# An antibody Fv against a bacterial carbonic anhydrase

A surface that mixes exposed hydrocarbon with charged groups poses a double problem. A binder must cover the nonpolar patches while compensating any polar groups that it deprives of water. The site on this bacterial carbonic anhydrase, made mostly of helices and loops, was such a surface.

Target sequence: MSHGKFASLITCMDGRVQNAGNEFMKKTFNVDYVDVITEPGPNKILSENNLNAIVDNIYKRVDVSVFSHGSDVIAVAGHYDCAGNPVNKETQDIQTANAAKLIKAKFPDKKVIGLWIDKDFKTAEIIYTAE

Starting Fv: VH: DVQLQESGPSLVKPSQTLSLTCSVTGDSVTSDAWSWIRKFPGNRLEYMGFVNINGKTYYNPSLKSRISITRDTSKNQYYLDLNSVTTEDTATYYCANILEDYWGQGTLVTVSA VL: DIVLTQSPATLSVTPGNSVSLSCRASQSIVDFLHWYQQKSHESPRLLIKYASTRVSGIPSRFSGSGSGTDFTLSINSVETEDFGMYFCQQRQGSKFTFGGGTKLEIK

Structure prediction before any mutation:
């Protein structure tokens, strides 16, 4: 019984970015479904590298996506006009890249990328690919 | 509540295939990922492998040529086959859902001539 | 592959005293280390996840600390029910690695 192919997307809860993020992941990685893991400004939250219940829960949801669903790609996204992370794109891209590095350390056999969702809330671009 | 129960032979001869069954209740074998872990007589644990919701398997590289994990959705069971066993495969075998921390009781399998 | 080295192999303690168990990783795993307990005739159970987060229902006398390569499980005022094996465990994507274990036994 096949459930299809999955990718994992850590993104802001902001409703404006959901379609853009999902469509980008499906098209770019040829997957059927996207496991969406949200917090307000999760690029900032993860980049701070704090040990807390929110971070633990993010990784637990990523664990389900990777381990149970078989996701081979994990993305973490920043976006224009993020209330949970009200800083410019340059600063968000640094935070997103740092978050991706931390995710890669946890999931070294997976492709991990950082995304930016632009001011049109339709365009997504890869700003970082973790080693 | 989710319950896992191992079953199979307690004694296997060298060079034979060790075959174990894990019966799952309280969850579907296709709705989660399911693992096999073993504990050797010296109390060392070894993660053997798992099967995901799509039936894709991941194996410990040290066992890759000998191990097979399969499942039967109609019986809600998953299985371990370990080929070409030696006395070094004597261990207590556990089926488990690692992420949710559900474990079977374990079954001791002795490999002896 | 990441190797987890636990020390000591055996730790003898009188109930009421406190102990610390060590787990060292061969390379940095940040805080992605988990601690399991296995009592005689029981299956393993998870005590601590992500180095320091105690699982719901685990007594407060259990605590974890560390990051990078050096991790510690502490048990304040050991009780008789705490004797058994303790394992550290890490996960790299789809690969899982256990430490060699520490046996906690009565002195």
């Amino acid at each position: 019984m096949s459930h299809g192919k999955f990718a994992s997307l850590i993104t802001c809860m902001d409703g404006r970015v959901q379609n853009a993020g999902n469509e980008f992941m499906k098209k770019t990685f040829n997957v059927d479904y996207v496991d969406v893991i949200t917090e307000p400004g999760p690029n900032k939250i993860l980049s701070e590298n704090n040990l807390n219940a929110i971070v633990d829960n993010i990784y637990k949801r990523v664990d389900v996506s990777v381990f149970s669903h078989g996701s081979d790609v994990i993305a973490v996204a920043g976006h224009y006009d993020c209330a949970g992370n009200p800083v410019n794109k340059e600063t968000q891209d640094i935070q997103t890249a740092n978050a991706a590095k931390l995710i890669k350390a946890k999931f070294p056999d997976k492709k991990v990328i950082g995304l930016w969702i632009d001011k049109d809330f339709k365009t997504a671009e890869i700003i970082y690919t973790a080693e | 509540d989710v319950q896992l129960q191992e079953s199979g032979p307690s004694l296997v001869k060298p060079s034979q295939t060790l075959s174990l069954t894990c019966s799952v209740t309280g969850d579907s074998v296709t709705s989660d990922a399911w693992s096999w872990i073993r504990k050797f007589p010296g109390n060392r644990l070894e993660y053997m492998g798992f099967v995901n919701i799509n039936g894709k398997t991941y194996y410990n590289p040290s066992l890759k040529s000998r191990i097979s994990i399969t499942r039967d959705t109609s019986k809600n069971q998953y299985y371990l086959d370990l080929n070409s066993v030696t006395t070094e495969d004597t261990a207590t075998y556990y089926c488990a859902n690692i992420l949710e921390d559900y474990w079977g009781q374990g079954t001791l399998v002795t490999v002896s001539a | 592959d990441i190797v987890l080295t636990q020390s000591p192999a055996t730790l003898s303690v009188t109930p009421g005293n406190s102990v610390s168990l060590s787990c060292r990783a061969s390379q940095s795993i940040v805080d992605f280390l988990h601690w399991y307990q296995q009592k005689s005739h029981e299956s393993p159970r998870l005590l601590i996840k992500y180095a320091s987060t105690r699982v719901s229902g685990i007594p407060s006398r259990f605590s974890g600390s560390g990051s990078g390569t050096d991790f510690t499980l502490s048990i304040n005022s050991v009780e008789t029910e705490d004797f058994g094996m303790y394992f550290c465990q890490q996960r790299q994507g789809s690969k899982f690695t256990f430490g060699g274990g520490t046996k906690l036994e009565i002195k």

All structures and binding changes here were computed, not measured. HC and LC mark the binder's heavy and light chains, and residues without a prefix belong to the target. Numbering is sequential along each chain and follows no antibody scheme. The starting Fv served as the first running best.

## 1. HC L99F and LC F96R

HC L99, in CDR-H3, rested against D63, V64 and F67 on a target helix, and LC F96, in CDR-L3, also touched F67. With phenylalanine and arginine in their respective places, predicted affinity fell sharply. No reliable pose emerged. Crowding or a charge beside F67 could have been responsible, but the pairing left the cause open.

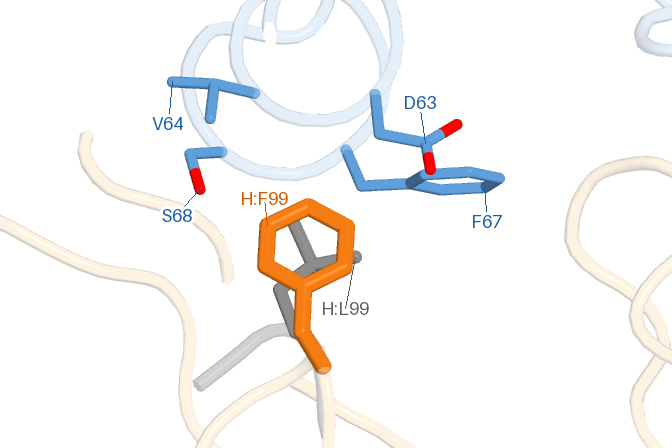
HC L99F near D63, V64, F67 and S68, with the old side chain gray, the new one orange and target residues blue. Dashes in these pictures mark polar contacts in a single prediction; the text counts only contacts that most of the models share.

## 2. HC L99T

Threonine replaced the same leucine against D63, V64 and F67, and predicted affinity fell. The complex could not be modelled with confidence. Being shorter and partly polar, threonine probably covered the valine and phenylalanine less well.

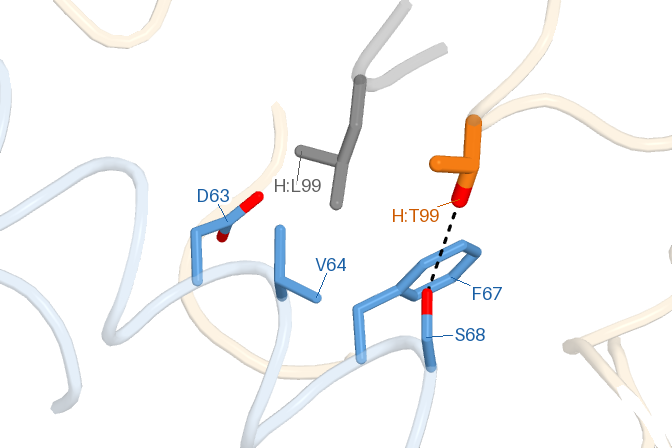
HC L99T beside target D63, V64, F67 and S68.

## 3. LC R91T

LC R91, in CDR-L3, formed a salt bridge with D63 while lying near the like charge of K106. Changing it to threonine brought a large fall in predicted affinity and left the pose uncertain. The substitution removed both charge and reach, and either loss might have mattered.

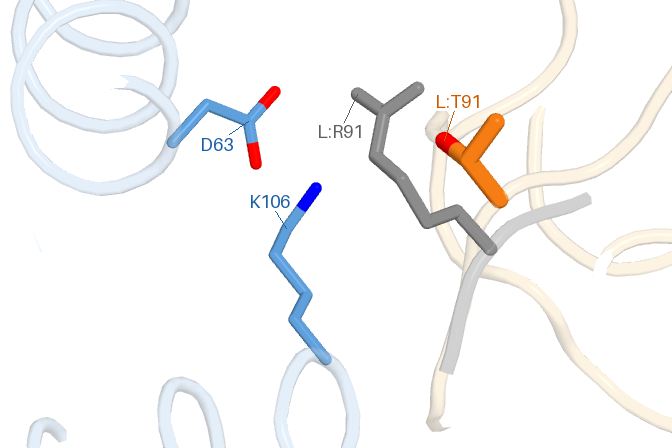
LC R91T with target D63 and K106.

## 4. LC S94R and LC F96Y

Arginine replaced LC S94, which made a backbone hydrogen bond to D109, while tyrosine replaced LC F96 against F67. Predicted affinity fell steeply. Without a dependable structure, the effect of a bulky cation in CDR-L3 could not be separated from that of a hydroxyl near the target's ring.

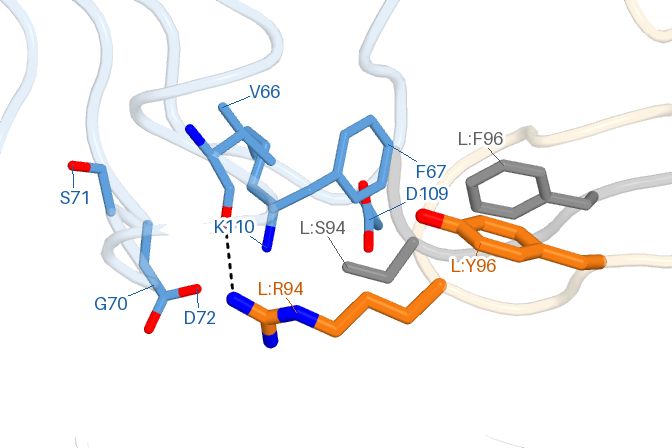
LC S94R and LC F96Y amid target residues including V66, F67, D72 and D109.

## 5. HC N54K

In CDR-H2, HC N54 touched the target's H3 and hydrogen-bonded to the backbone of H3 and G4. Lysine here sent predicted affinity far below that of the running best, and no trustworthy pose was found. A compact amide can both donate and accept hydrogen bonds, and a long, flexible amine probably could not reproduce its fit.

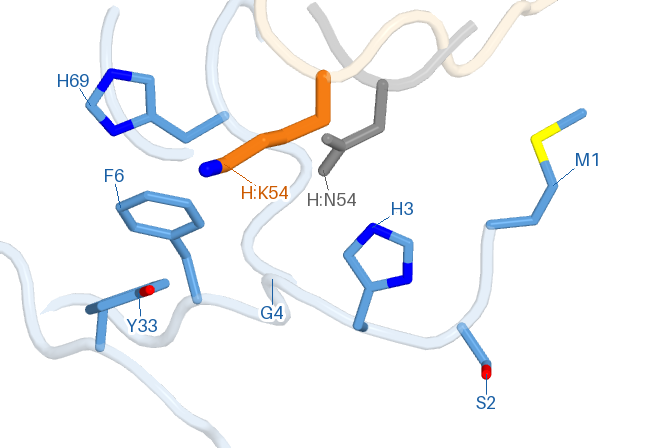
HC N54K by the target's N-terminal residues, including H3 and G4.

## 6. HC L99Y

This variant put tyrosine where HC L99 met D63, V64 and F67. The fall in predicted affinity was large. New contacts could not be assigned, but the result suggested that a broad, rigid ring fitted poorly against this part of the helix.

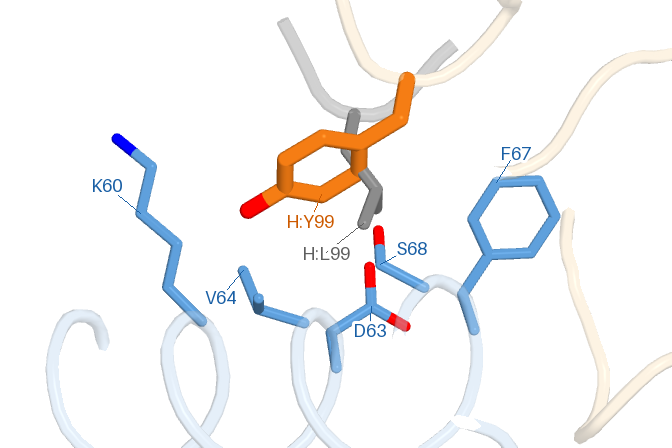
HC L99Y alongside target K60, D63, V64, F67 and S68.

## 7. LC Y50L

LC Y50, in CDR-L2, lay against D56 and K106 and hydrogen-bonded to D63. Leucine left predicted affinity essentially unchanged, so the starting Fv remained the running best. Only the D56 contact survived, which implied that the tyrosine's other interactions brought little net benefit in this setting.

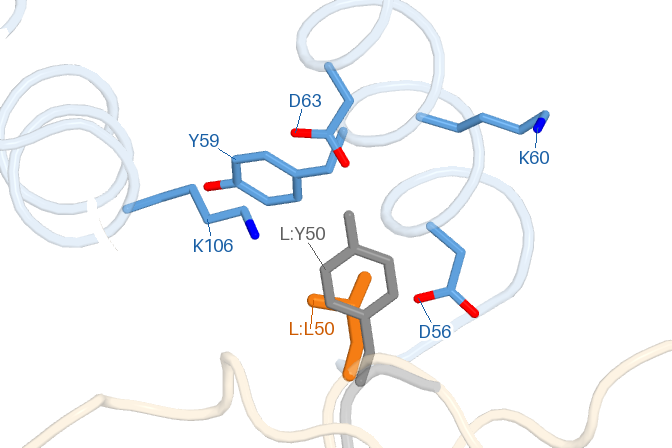
LC Y50L with target D56, Y59, K60, D63 and K106.

## 8. LC Q92I

LC Q92, a CDR-L3 residue resting on P108 in a target loop, became isoleucine. Predicted affinity rose sharply, and this variant became the running best.

Isoleucine touched the same proline, whose hydrocarbon ring probably suited a nonpolar partner better than an amide. Neighbouring contacts shifted too. LC R91 exchanged its D63 salt bridge for a backbone hydrogen bond to K106, LC Y50 bonded to the K60 backbone, and LC D31 approached the like-charged D56. The salt bridge thus appeared dispensable.

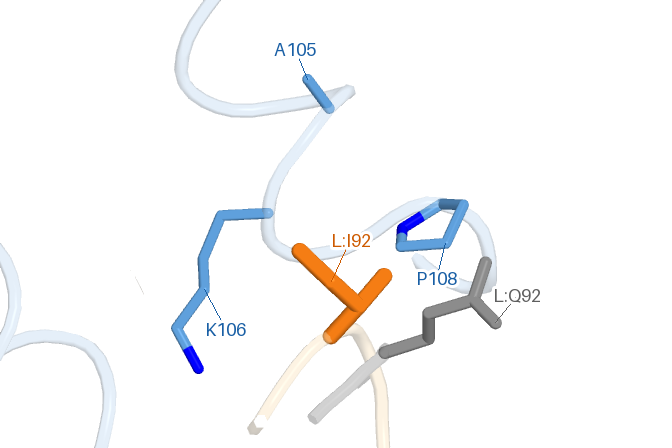
LC Q92I beside target A105, K106 and P108.

## 9. HC N54K and LC R91S

Lysine again replaced HC N54, the partner of the H3 and G4 backbone, and serine replaced LC R91, now bonded to K106. Together they made predicted affinity fall heavily, with no credible pose. Both may have contributed, since HC N54K and a short residue at LC 91 had each been costly alone.

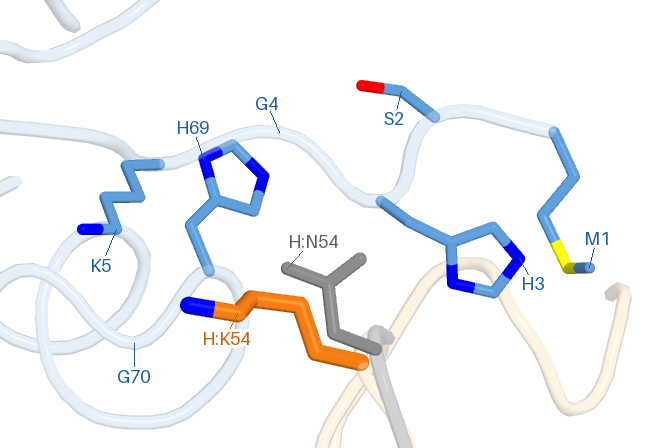
HC N54K among target residues including H3, G4, K5 and H69.

## 10. HC D32P and HC F50M

HC D32, in CDR-H1, hydrogen-bonded to S68, and HC F50, in CDR-H2, leaned on F67. When they became proline and methionine, predicted affinity fell a long way. The binding geometry was unresolved. Proline lacks a polar side chain and restricts the backbone, while methionine gives up a flat aromatic face, so either could have hurt.

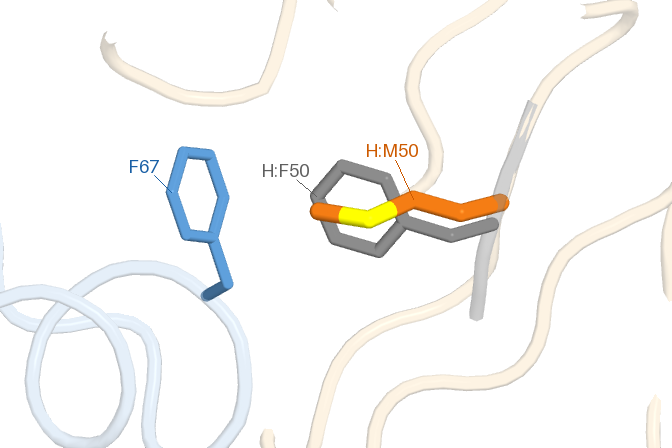
HC F50M near target F67, with the variant laid onto the earlier design's pose.

## 11. LC Y50L and LC F96L

Leucines replaced LC Y50, which contacted D56 and the K60 backbone, and LC F96, which contacted F67. Predicted affinity fell.

LC L50 kept only D56, and LC L96 found no steady partner. Elsewhere, LC K49 gained a salt bridge to D56 as LC T53 lost its hydrogen bond to it. Reduced coverage of F67 was the likelier cause, because LC Y50L had been neutral alone, although in an earlier background.

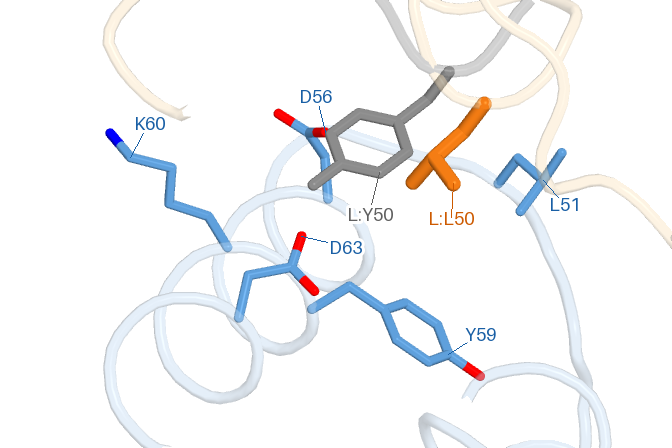
LC Y50L near target L51, D56, Y59, K60 and D63.

## 12. LC F32Y

A hydroxyl was added to LC F32, the CDR-L1 ring lying against Y59 and K106. The result was a fall in predicted affinity.

The tyrosine instead touched D63 and F107 and hydrogen-bonded to D63. LC D31 gained a salt bridge to K106, but HC L99 lost D63 and F67, and HC E100 lost its salt bridge to K60. The new interactions apparently did not repay the disturbance to CDR-H3.

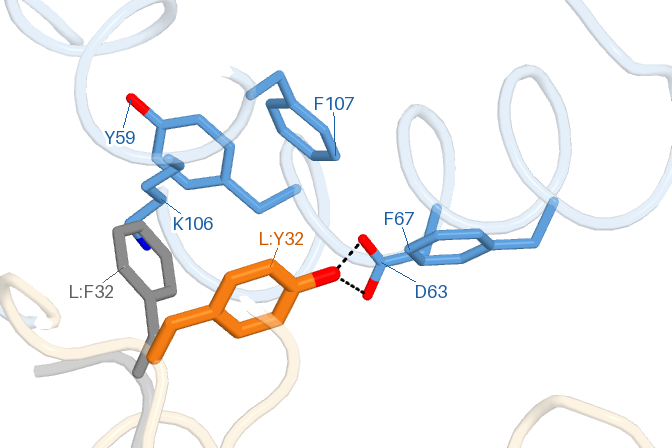
LC F32Y with target Y59, D63, F67, K106 and F107.

## 13. HC L99I and LC T53V

HC L99, then touching D63 and F67, became isoleucine, and LC T53, hydrogen-bonded to D56 from CDR-L2, became valine. Predicted affinity rose, and both substitutions joined LC Q92I in the running best.

HC I99 reached K60, D63, V64 and F67, while LC V53 settled against L51, N52 and D56. LC D31 moved away from D56 and bonded to N49, although LC Y50 and LC R91 lost their hydrogen bonds to K60 and K106, respectively. Better nonpolar packing was plausible at both sites, but neither substitution was tested alone.

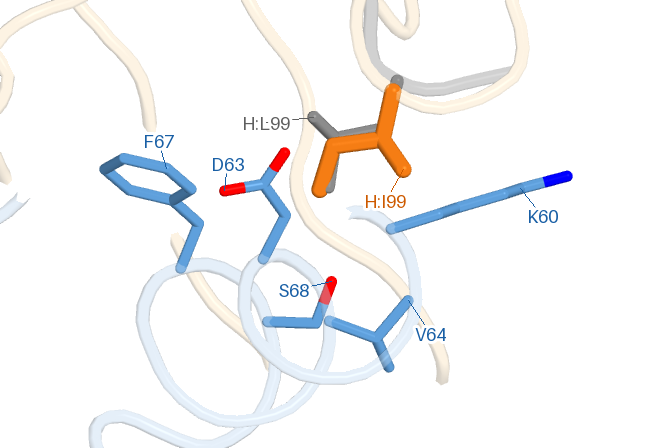
HC L99I against target K60, D63, V64, F67 and S68.

## 14. HC I99Y and LC G93N

Tyrosine replaced HC I99 against K60, D63, V64 and F67, and asparagine replaced LC G93, whose CDR-L3 backbone bonded to that of K106. Predicted affinity fell sharply, and the Fv could not be placed reliably. This agreed with the earlier tyrosine at HC 99, though losing glycine's flexibility might also have mattered.

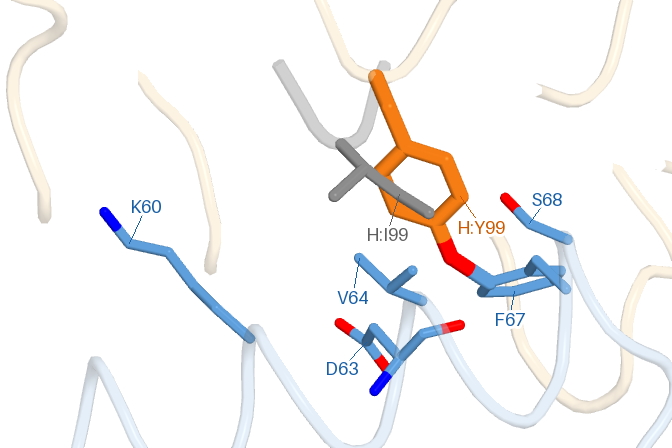
HC I99Y near target K60, D63, V64, F67 and S68.

## 15. HC I53T and HC E100Y

HC I53, in CDR-H2, nestled among H3, F6, S68 and H69, and HC E100, in CDR-H3, paired with K60. Their replacement by threonine and tyrosine produced a steep fall in predicted affinity.

Threonine hydrogen-bonded to the S68 backbone but lost H3, F6 and H69. Tyrosine touched K60 without balancing its charge, and the positive LC K49 now lay near that lysine. Lost packing and poorer electrostatics could each have contributed.

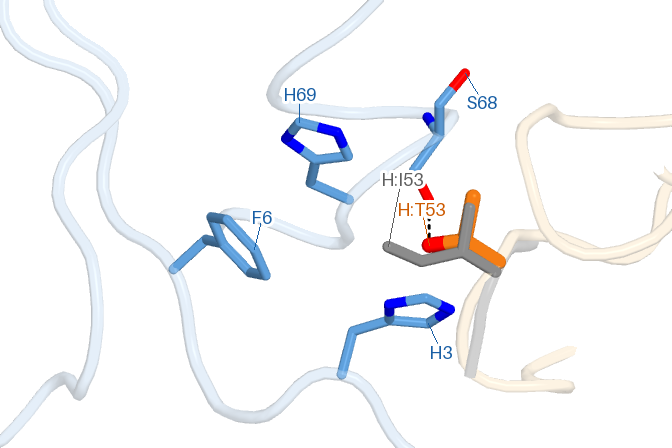
HC I53T with target H3, F6, S68 and H69.

## 16. LC R91Y

LC R91, which by now only grazed K106, was changed to tyrosine. Predicted affinity rose, and the substitution was kept.

Tyrosine hydrogen-bonded to D63 and K106 and lay against both, as well as F67. LC Y50 gained contact with L51 and LC S94 with F67, while HC I99 lost K60 and V64. A hydroxyl-bearing ring probably suited this junction of charged and nonpolar groups, offering reach that threonine and serine lacked.

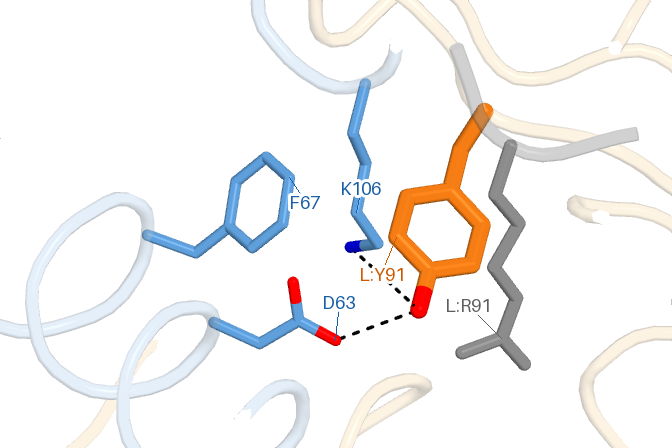
LC R91Y beside target D63, F67 and K106.

## The resulting design and what the site favored

The best design overall carried HC L99I, LC T53V, LC R91Y and LC Q92I. Its predicted affinity was far above that of the starting Fv, and its interface was modelled with confidence.

Final Fv: VH: DVQLQESGPSLVKPSQTLSLTCSVTGDSVTSDAWSWIRKFPGNRLEYMGFVNINGKTYYNPSLKSRISITRDTSKNQYYLDLNSVTTEDTATYYCANIIEDYWGQGTLVTVSA VL: DIVLTQSPATLSVTPGNSVSLSCRASQSIVDFLHWYQQKSHESPRLLIKYASVRVSGIPSRFSGSGSGTDFTLSINSVETEDFGMYFCQQYIGSKFTFGGGTKLEIK

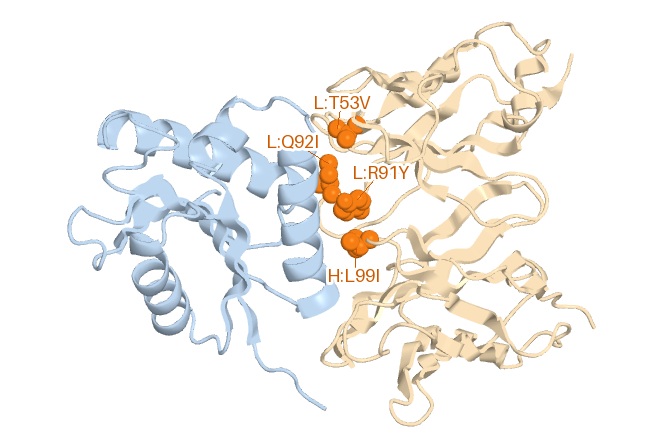
The whole final complex, with the target pale blue, the binder pale orange and side chains that differ from the start as orange spheres.

The predictions favored a largely nonpolar enclosure for F67, including HC F50, LC F96 and a medium-sized aliphatic residue at HC 99. They also favored isoleucine at LC 92 against P108, and tyrosine at LC 91 between D63 and K106. Near the target's N-terminus, the preferred arrangement retained a hydrophobe at HC 53 and a short amide at HC 54. Support for that hydrophobe, the rings at HC 50 and LC 96, valine at LC 53 and an acid at HC 100 came only from paired substitutions.

The predictions argued against tyrosine or threonine at HC 99, short polar residues at LC 91, lysine at HC 54 and a hydroxyl on LC F32. Overall, they favored side chains shaped to the local surface, with polar groups placed where they left the packing around F67 intact.